Replacements in a minibinder against the dihydroxyacetone kinase operon regulator

The target is the PTS-dependent dihydroxyacetone kinase operon regulator, a sigma-54 dependent transcriptional regulator from Enterobacteriaceae.

Target sequence, possibly a single domain: MACPVEQTTAADLPLTLAIAREVGNLLLTDSLLAETNRHLNQLNALLESMDDGVISWDEQGNLQFINAQAARVLRLDATASQGRAITELLTLPAVLQQAIKQAHPLKHVEATFESQHQFIDAVITLKPIIETQGTSFICCSILWNRCGS

Starting binder sequence: SEERRRERRGGLTPEERRELERIERRLDLAIDFLELLIERKRAQAEQEEGKEEEKEKGANEELLNLLKALAAELKENKRKFLKLMPEYPEVQQ

Folding the sequences together gives this model.
């Protein structure tokens, strides 16, 4: 089935109506997208309620996700930091820099970050995500500056 | 060629296909992230087994169950998305 000619009029308008004119396959896709977004929102809510700091960046080194705990500890504005290079936002500890270069995971490794002229001790876990476009990363910390504990 | 025809299979435009592929990558990231969190929280629960307060123990168990449920739902969503893109011969059956 060919993509419908959405009202190619007014490219400034949302495409919501054009999508709704599609046949059942697009309706199934929309329902699946809504369900998926609901689950992702549930994940985000859980991340915001947890004590763990979480941060991820894409294959280009730009911030992809940061939860409230990590943003608070690292003294970053989560909204203003979106899409910015992680190396502009933080001084990464050497062990993390080496692991990134090698696309090598870290599990339960003690490390010290520097942000806003402060040193922040953490026990970090790094997971590289290897894709066809390159490697992105998730970094998670159990003791991500819980008042020094 | 045949590859070009298969790219249009299912009534998806190239733009729609790229959008779905982006969503699949988001799902992969979220699933990997949830599995990492599940492993860490399970290890935490084992370390706290003997001395934790009952309230804290119940909250950790509830969180672990929620993480597992979300991971299962996202994996199911990924399977459904892969069925919409028949160019993925590695889809589990």
């Amino acid at each position: 089935m060919a993509c419908p000619v959405e009202q190619t009029t007014a490219a400034d308008l949302p495409l919501t109506l054009a999508i709704a004119r599609e046949v059942g396959n697009l309706l199934l896709t929309d329902s699946l997208l809504a369900e998926t977004n609901r689950h992702l929102n549930q994940l985000n809510a859980l991340l915001e309620s947890m004590d763990d700091g979480v941060i991820s960046w894409d294959e280009q080194g730009n911030l992809q996700f940061i939860n409230a705990q990590a943003a608070r500890v690292l003294r970053l504005d989560a909204t203003a930091s979106q899409g910015r290079a992680i190396t502009e936002l933080l001084t990464l500890p050497a062990v993390l820099q080496q692991a990134i270069k090698q696309a090598h995971p870290l599990k339960h490794v003690e490390a010290t970050f520097e942000s806003q002229h402060q040193f922040i001790d953490a026990v970090i876990t790094l997971k590289p995500i290897i894709e066809t476009q390159g490697t992105s990363f998730i970094c998670c910390s159990i003791l991500w500056n819980r008042c020094g504990s | 060629s045949e590859e070009r025809r298969r790219e249009r299979r299912g009534g998806l435009t190239p733009e729609e296909r790229r959008e779905l592929e982006r969503i699949e990558r988001r799902l992969d990231l979220a699933i990997d992230f949830l599995e990492l969190l599940i492993e860490r929280k399970r290890a935490q629960a084992e370390q706290e087994e003997g001395k934790e307060e009952e309230k804290e123990k119940g909250a950790n168990e509830e969180l672990l169950n929620l993480l597992k449920a979300l991971a299962a739902e996202l994996k199911e969503n990924k399977r459904k998305f892969l069925k919409l893109m028949p160019e993925y011969p590695e889809v589990q059956q």

None of these binders has been made or tested, so every structure and outcome is a prediction.

1. Problem: The binder's E7 in helix 1, D28 in helix 2 and L63 in helix 3 make no lasting target contact. What do E7A, D28K and L63F do together? Solution: They are predicted to strengthen binding, and this mutant becomes the incumbent. K28 forms a salt bridge with the target's E131, F63 reaches target L46, and A7 stays free. Binder R40 trades contact with target T125 for a salt bridge to target D52. Charge pairing and added hydrophobic contact may both help.

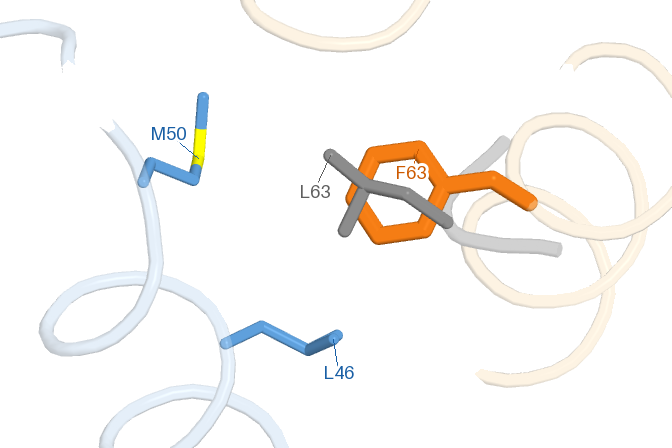
L63F near target L46 and M50, with the old side chain gray, the new one orange and target residues blue. Dashes in these pictures mark polar contacts in a single prediction; the description keeps to bonds found in a majority of the models.

2. Problem: Binder N77, in helix 3, touches target T36 and hydrogen-bonds to target H39, while R8 and L20 lie off the interface. How does the incumbent take R8H, L20S and N77F? Solution: The mutant is computed to be strongly unfavorable, with no reliable placement on the target. Phenylalanine cannot supply the hydrogen bond, though the other replacements may share the blame.

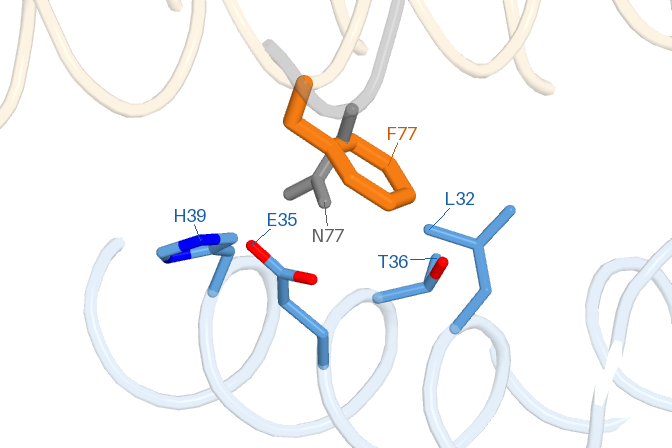
N77F with target L32, E35, T36 and H39.

3. Problem: In helix 3, L74 rests against the target's H39 and L40; the binder's loop residue G11 has no partner. What follows from G11L with L74V? Solution: The pair is predicted to weaken binding greatly, and no dependable complex emerges. Valine is shorter and less suited to a helix, but losing a flexible glycine could also matter.

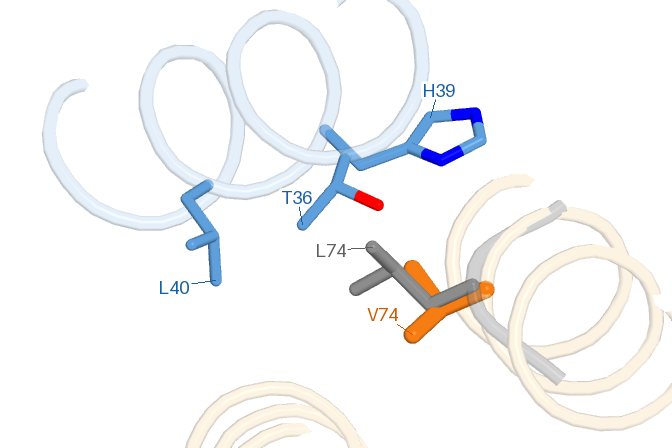
L74V with target T36, H39 and L40.

4. Problem: Binder E35, in helix 2, only grazes target K127. Does E35I matter? Solution: It is computed to be highly unfavorable, leaving the binding mode uncertain. An acid beside a lysine may be useful, but so faint a contact does not explain so large an effect.

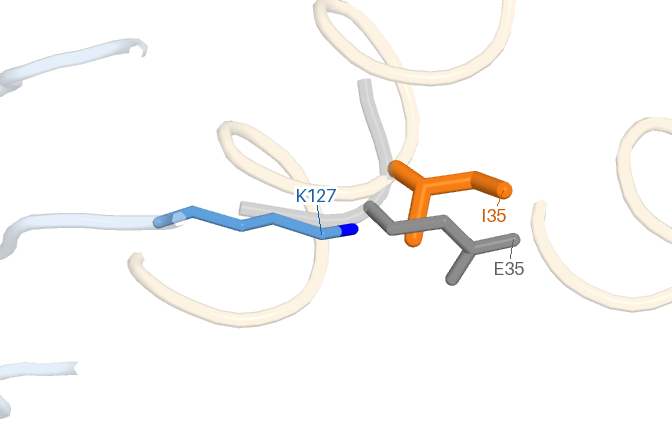
E35I beside target K127.

5. Problem: L36 of helix 2 lies against I138 and C140 in the target's strands. What happens with L36V? Solution: Binding is predicted to strengthen, making this mutant the incumbent. V36 touches target K127 and I138, and binder L37 gains contact with target L47. A smaller hydrophobic side chain may let the helix settle better against the strands.

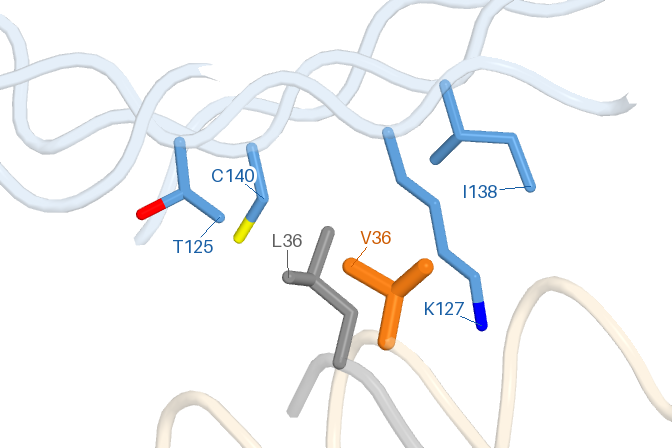
L36V with target T125, K127, I138 and C140.

6. Problem: On the same helix, L29 touches target Q64, and V36 meets target K127 and I138. What of L29N with V36Q? Solution: This combination is computed to be very unfavorable. The binder sits differently, N29 has no regular partner, and Q36 retains only K127. Polar amides probably substitute poorly for hydrophobic packing here, although their effects cannot be separated.

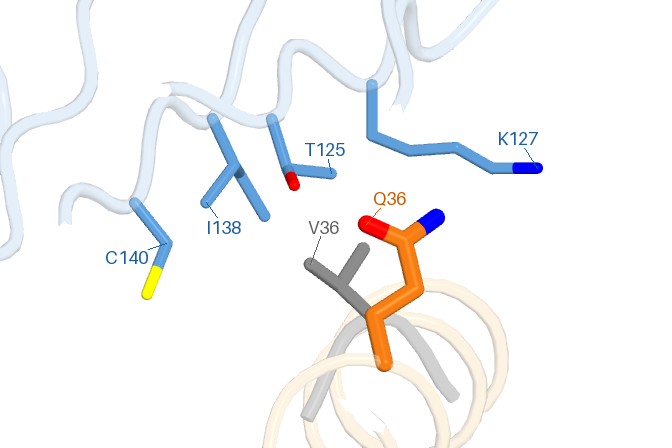
V36Q with target T125, K127, I138 and C140.

7. Problem: E16, early in helix 2, is clear of the target, while binder F63 leans on target L46. How do E16Y and F63S fare? Solution: Together they are predicted to weaken binding. Y16 reaches target L26 and T29, and binder Q47 hydrogen-bonds to target H108, but S63 loses L46. That loss may outweigh the gains.

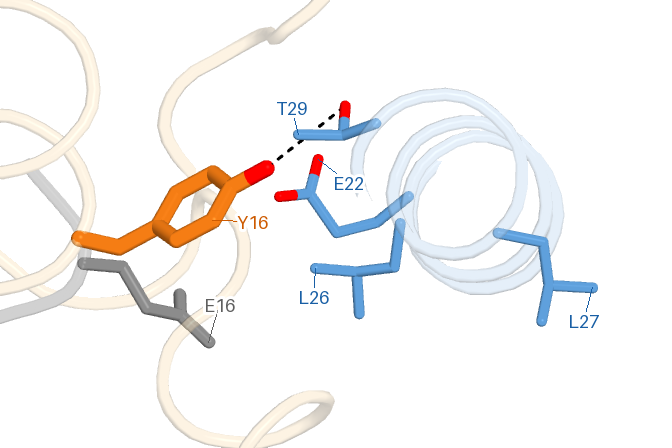
E16Y with target E22, L26, L27 and T29.

8. Problem: Neither the binder's loop residue L12 nor L84 in helix 3 holds a target contact. What comes of L12Y and L84V? Solution: The result is computed to be unfavorable. The binder moves, with Y12 brushing target N25 and V84 meeting target L28. Binder N77 also reaches target E35, to which binder K80 forms a salt bridge. These added contacts leave the decline unexplained.

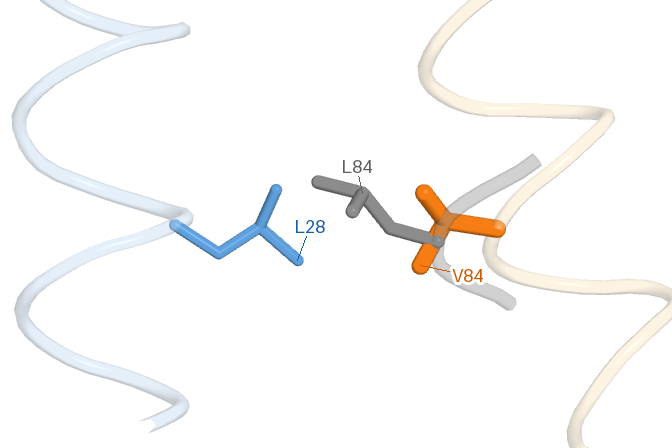
L84V near target L28, with the old binder superimposed on the new placement.

9. Problem: F81 of helix 3 covers target L32, L33 and T36; binder loop residues G11 and E87 are unengaged. What is the effect of G11P, F81V and E87V? Solution: The prediction is weaker binding. V81 keeps only L32 and the loop positions stay free, though binder R26 picks up target L40. Valine is probably too small for this patch, but the loop replacements could contribute.

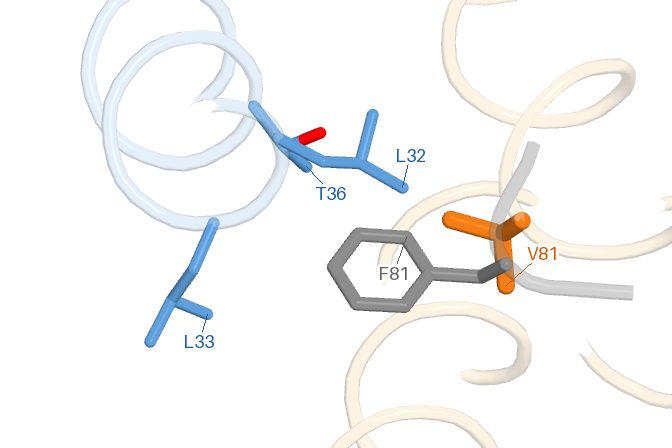
F81V with target L32, L33 and T36.

10. Problem: In helix 2, L37 contacts the target's L47 and M50, whereas L20 contacts neither these nor other target residues. What do L20A and L37A bring? Solution: They are predicted to weaken binding sharply. A37 keeps M50 but loses L47, and binder R40 leaves target S141. Alanine likely leaves a hydrophobic gap, while trimming L20 might disturb the binder's own fold.

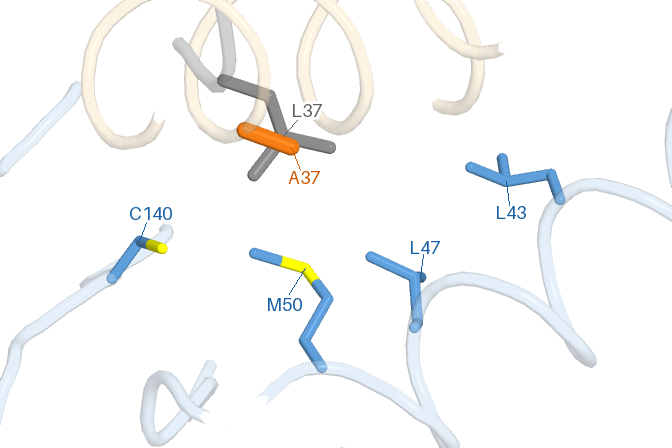
L37A with target L43, L47, M50 and C140.

11. Problem: Binder L70, in helix 3, nestles among target H39, Q42 and L43. Binder L29 touches target Q64, and binder E87 is free. How do L29M, L70S and E87L compare with the incumbent? Solution: They are computed to be markedly unfavorable. M29 keeps Q64 and L87 stays free, but S70 merely skims target L46, and binder L74 loses target L40. New hydrogen bonds from binder Y88 to target N25 and T29 do not compensate. Lost packing at position 70 is the likeliest cause.

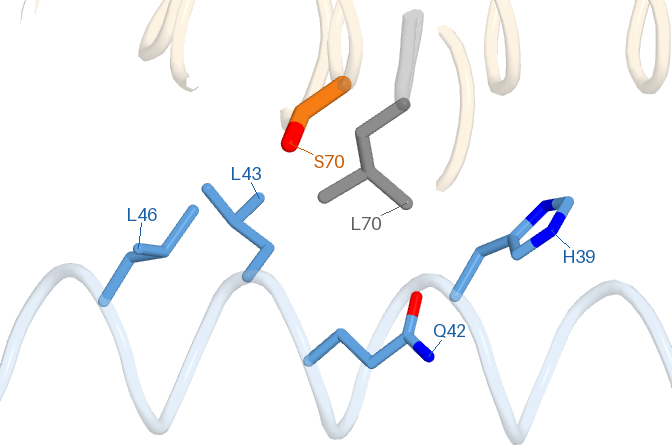
L70S with target H39, Q42, L43 and L46.

12. Problem: Binder F63 sits against target L46. What does F63A do alone? Solution: It is predicted to weaken binding. Alanine no longer reaches the target. This isolates the value of the phenylalanine and suggests that it contributes in mutant 1, and that its removal hurts mutant 7.

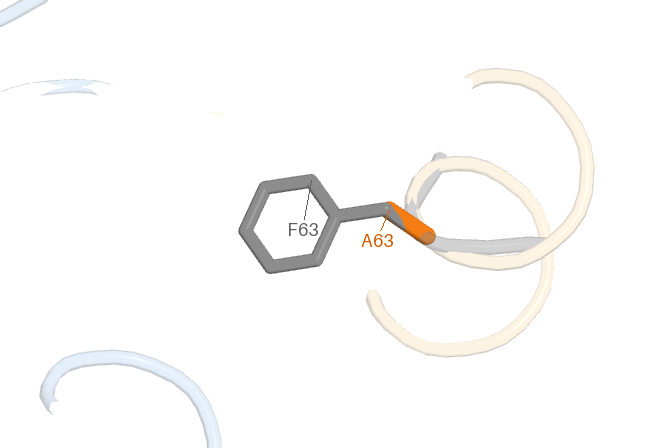
F63A, with the old binder superimposed on the new placement and no target residue near enough to draw.

13. Problem: In helix 2, D32 touches target I129, and A43 has no target partner. What results from D32G and A43Y? Solution: The pair is computed to be favorable and becomes the incumbent. G32 lightly approaches target K127, I129 and I138, while Y43 lies against target H108. Binder K28 gains target I129 and a hydrogen bond to the I130 backbone; binder R25 reaches target E131. Removing an acid from a hydrophobic surface may help, as may the new ring contact, but neither is tested alone.

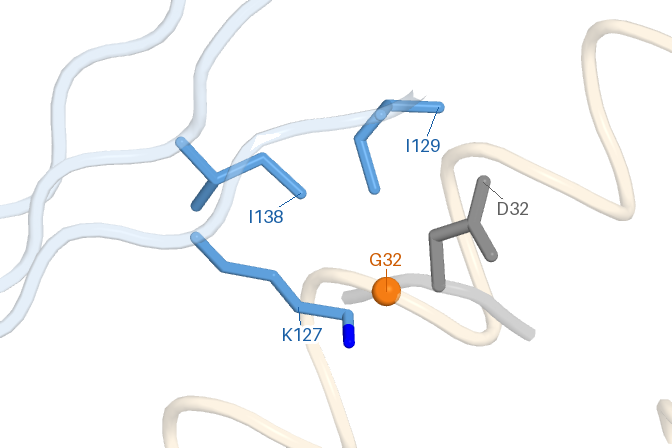
D32G with target K127, I129 and I138.

14. Problem: Binder L74 meets target H39 and L40, and binder F81 spans target L32, L33 and T36. What happens with L74A and F81Y? Solution: Much weaker binding is predicted. Y81 hydrogen-bonds to T36 and the backbone of L32 and L33, but A74 loses L40. Binder L70 also leaves target Q42 and L43, and binder N77 leaves target T36. The cavity, the added hydroxyl or both may unseat helix 3.

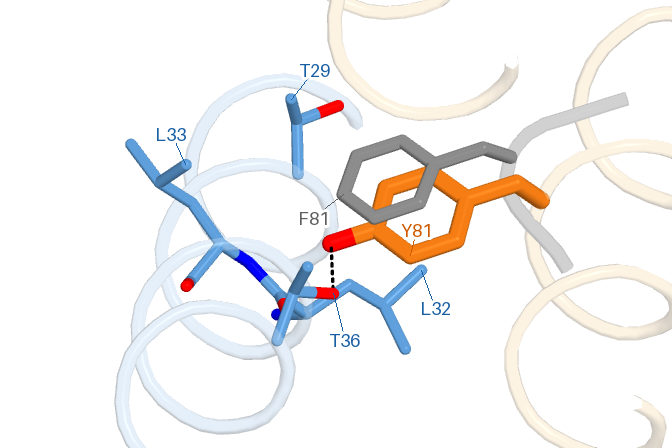
F81Y with target T29, L32, L33 and T36.

15. Problem: E73 of helix 3 touches and hydrogen-bonds to target H39. How does E73Y fare? Solution: It is computed to be strongly unfavorable. Y73 still contacts H39, but the hydrogen bond is gone, and binder R25 loses target E131. The histidine apparently favors a well-placed polar partner over extra bulk.

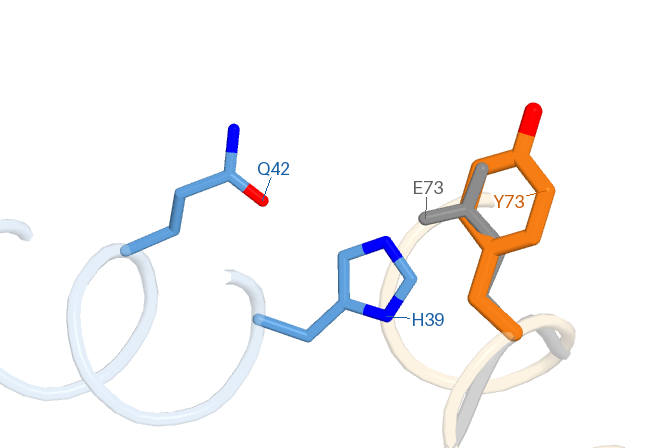
E73Y with target H39 and Q42.

16. Problem: R5 and R8, in the binder's first helix, have no persistent target contact. What do R5K and R8K change? Solution: Predicted binding is essentially unchanged, and the incumbent stays. The lysines also remain free and preserve the charge, which probably explains the tolerance.

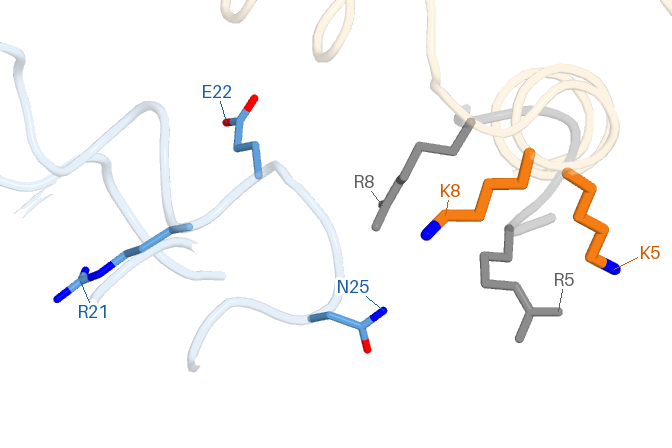
R8K and R5K with target R21, E22 and N25.

17. Problem: E19, in helix 2, is likewise unengaged. What is the effect of E19Q? Solution: It is computed to be about neutral and is not kept. Q19 hydrogen-bonds to the backbone of target A20, and binder K41 pairs with target D52, while binder R25 loses target E131. These changes may be minor or may cancel.

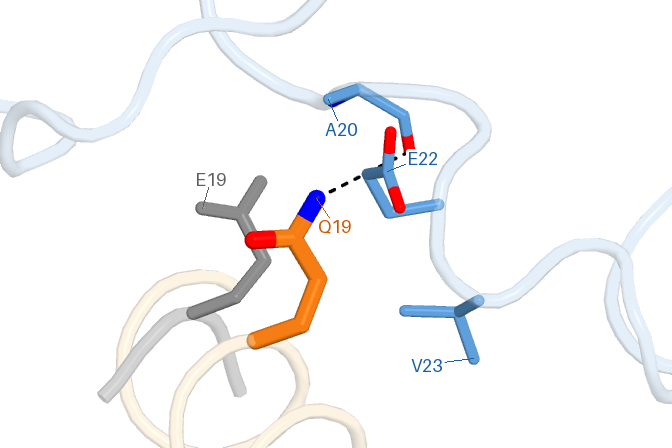
E19Q with target A20, E22 and V23.

18. Problem: Binder E39, in helix 2, touches and hydrogen-bonds to target H108. What follows from E39S? Solution: The mutant is predicted to leave binding much the same and is not adopted. S39 only brushes target H108 and T125. Binder Q44 and L66 gain target I142 and L46, respectively, while binder R25 again loses target E131. The hydrogen bond seems dispensable, or is offset by these gains.

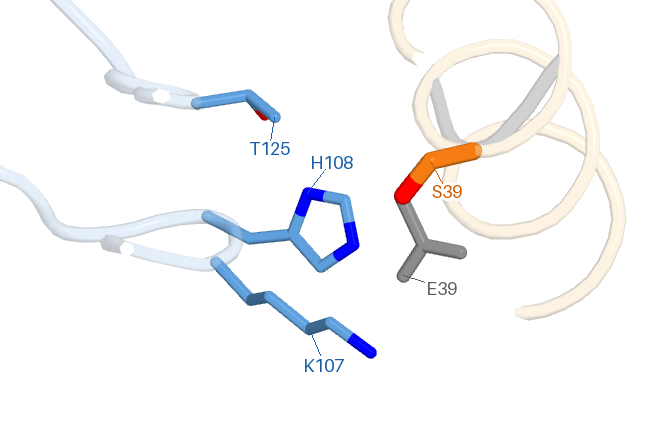
E39S with target K107, H108 and T125.

The best design overall is mutant 13, which carries E7A, D28K, D32G, L36V, A43Y and L63F. Its interface is modelled with confidence, and it is predicted to bind far more strongly than the starting binder.

Final binder sequence: SEERRRARRGGLTPEERRELERIERRLKLAIGFLEVLIERKRYQAEQEEGKEEEKEKGANEEFLNLLKALAAELKENKRKFLKLMPEYPEVQQ

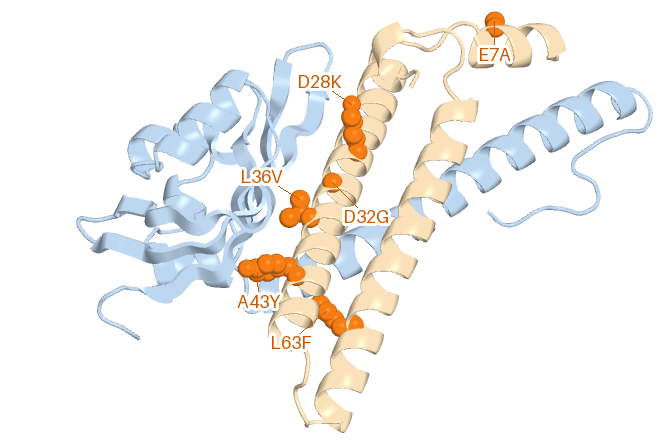
The final complex, with the target pale blue, the binder pale orange and side chains that differ from the start as orange spheres.

What does this target want? Along binder helix 2, the predictions favor a hydrophobic face. F33, never varied, lies between the target's helix and strands, contacting residues that include L47, V54 and I138. Beside it, the binder does well with a compact valine at 36 and a full leucine at 37. Glycine at 32 and tyrosine at 43 are favored as a pair. Around this face, binder K28, E35 and R40 form salt bridges with target E131, K127 and D52, respectively.

Along helix 3, the predictions favor phenylalanine at 63 for target L46, leucines at 70 and 74 around target H39, L40 and L43, and phenylalanine at 81 for target L32, L33 and T36. Binder E73 and N77 supply hydrogen bonds to target H39.

The predictions disfavor shrinking those helix 3 hydrophobic residues or L37, putting polar amides at 29 and 36 together, and placing hydrophobic or aromatic side chains at 35, 73 and probably 77. Much of this evidence comes from combined replacements. Mild changes at binder positions 5, 8, 19 and 39 appear tolerated, but added peripheral contacts do not make up for a weakened central interface in these models.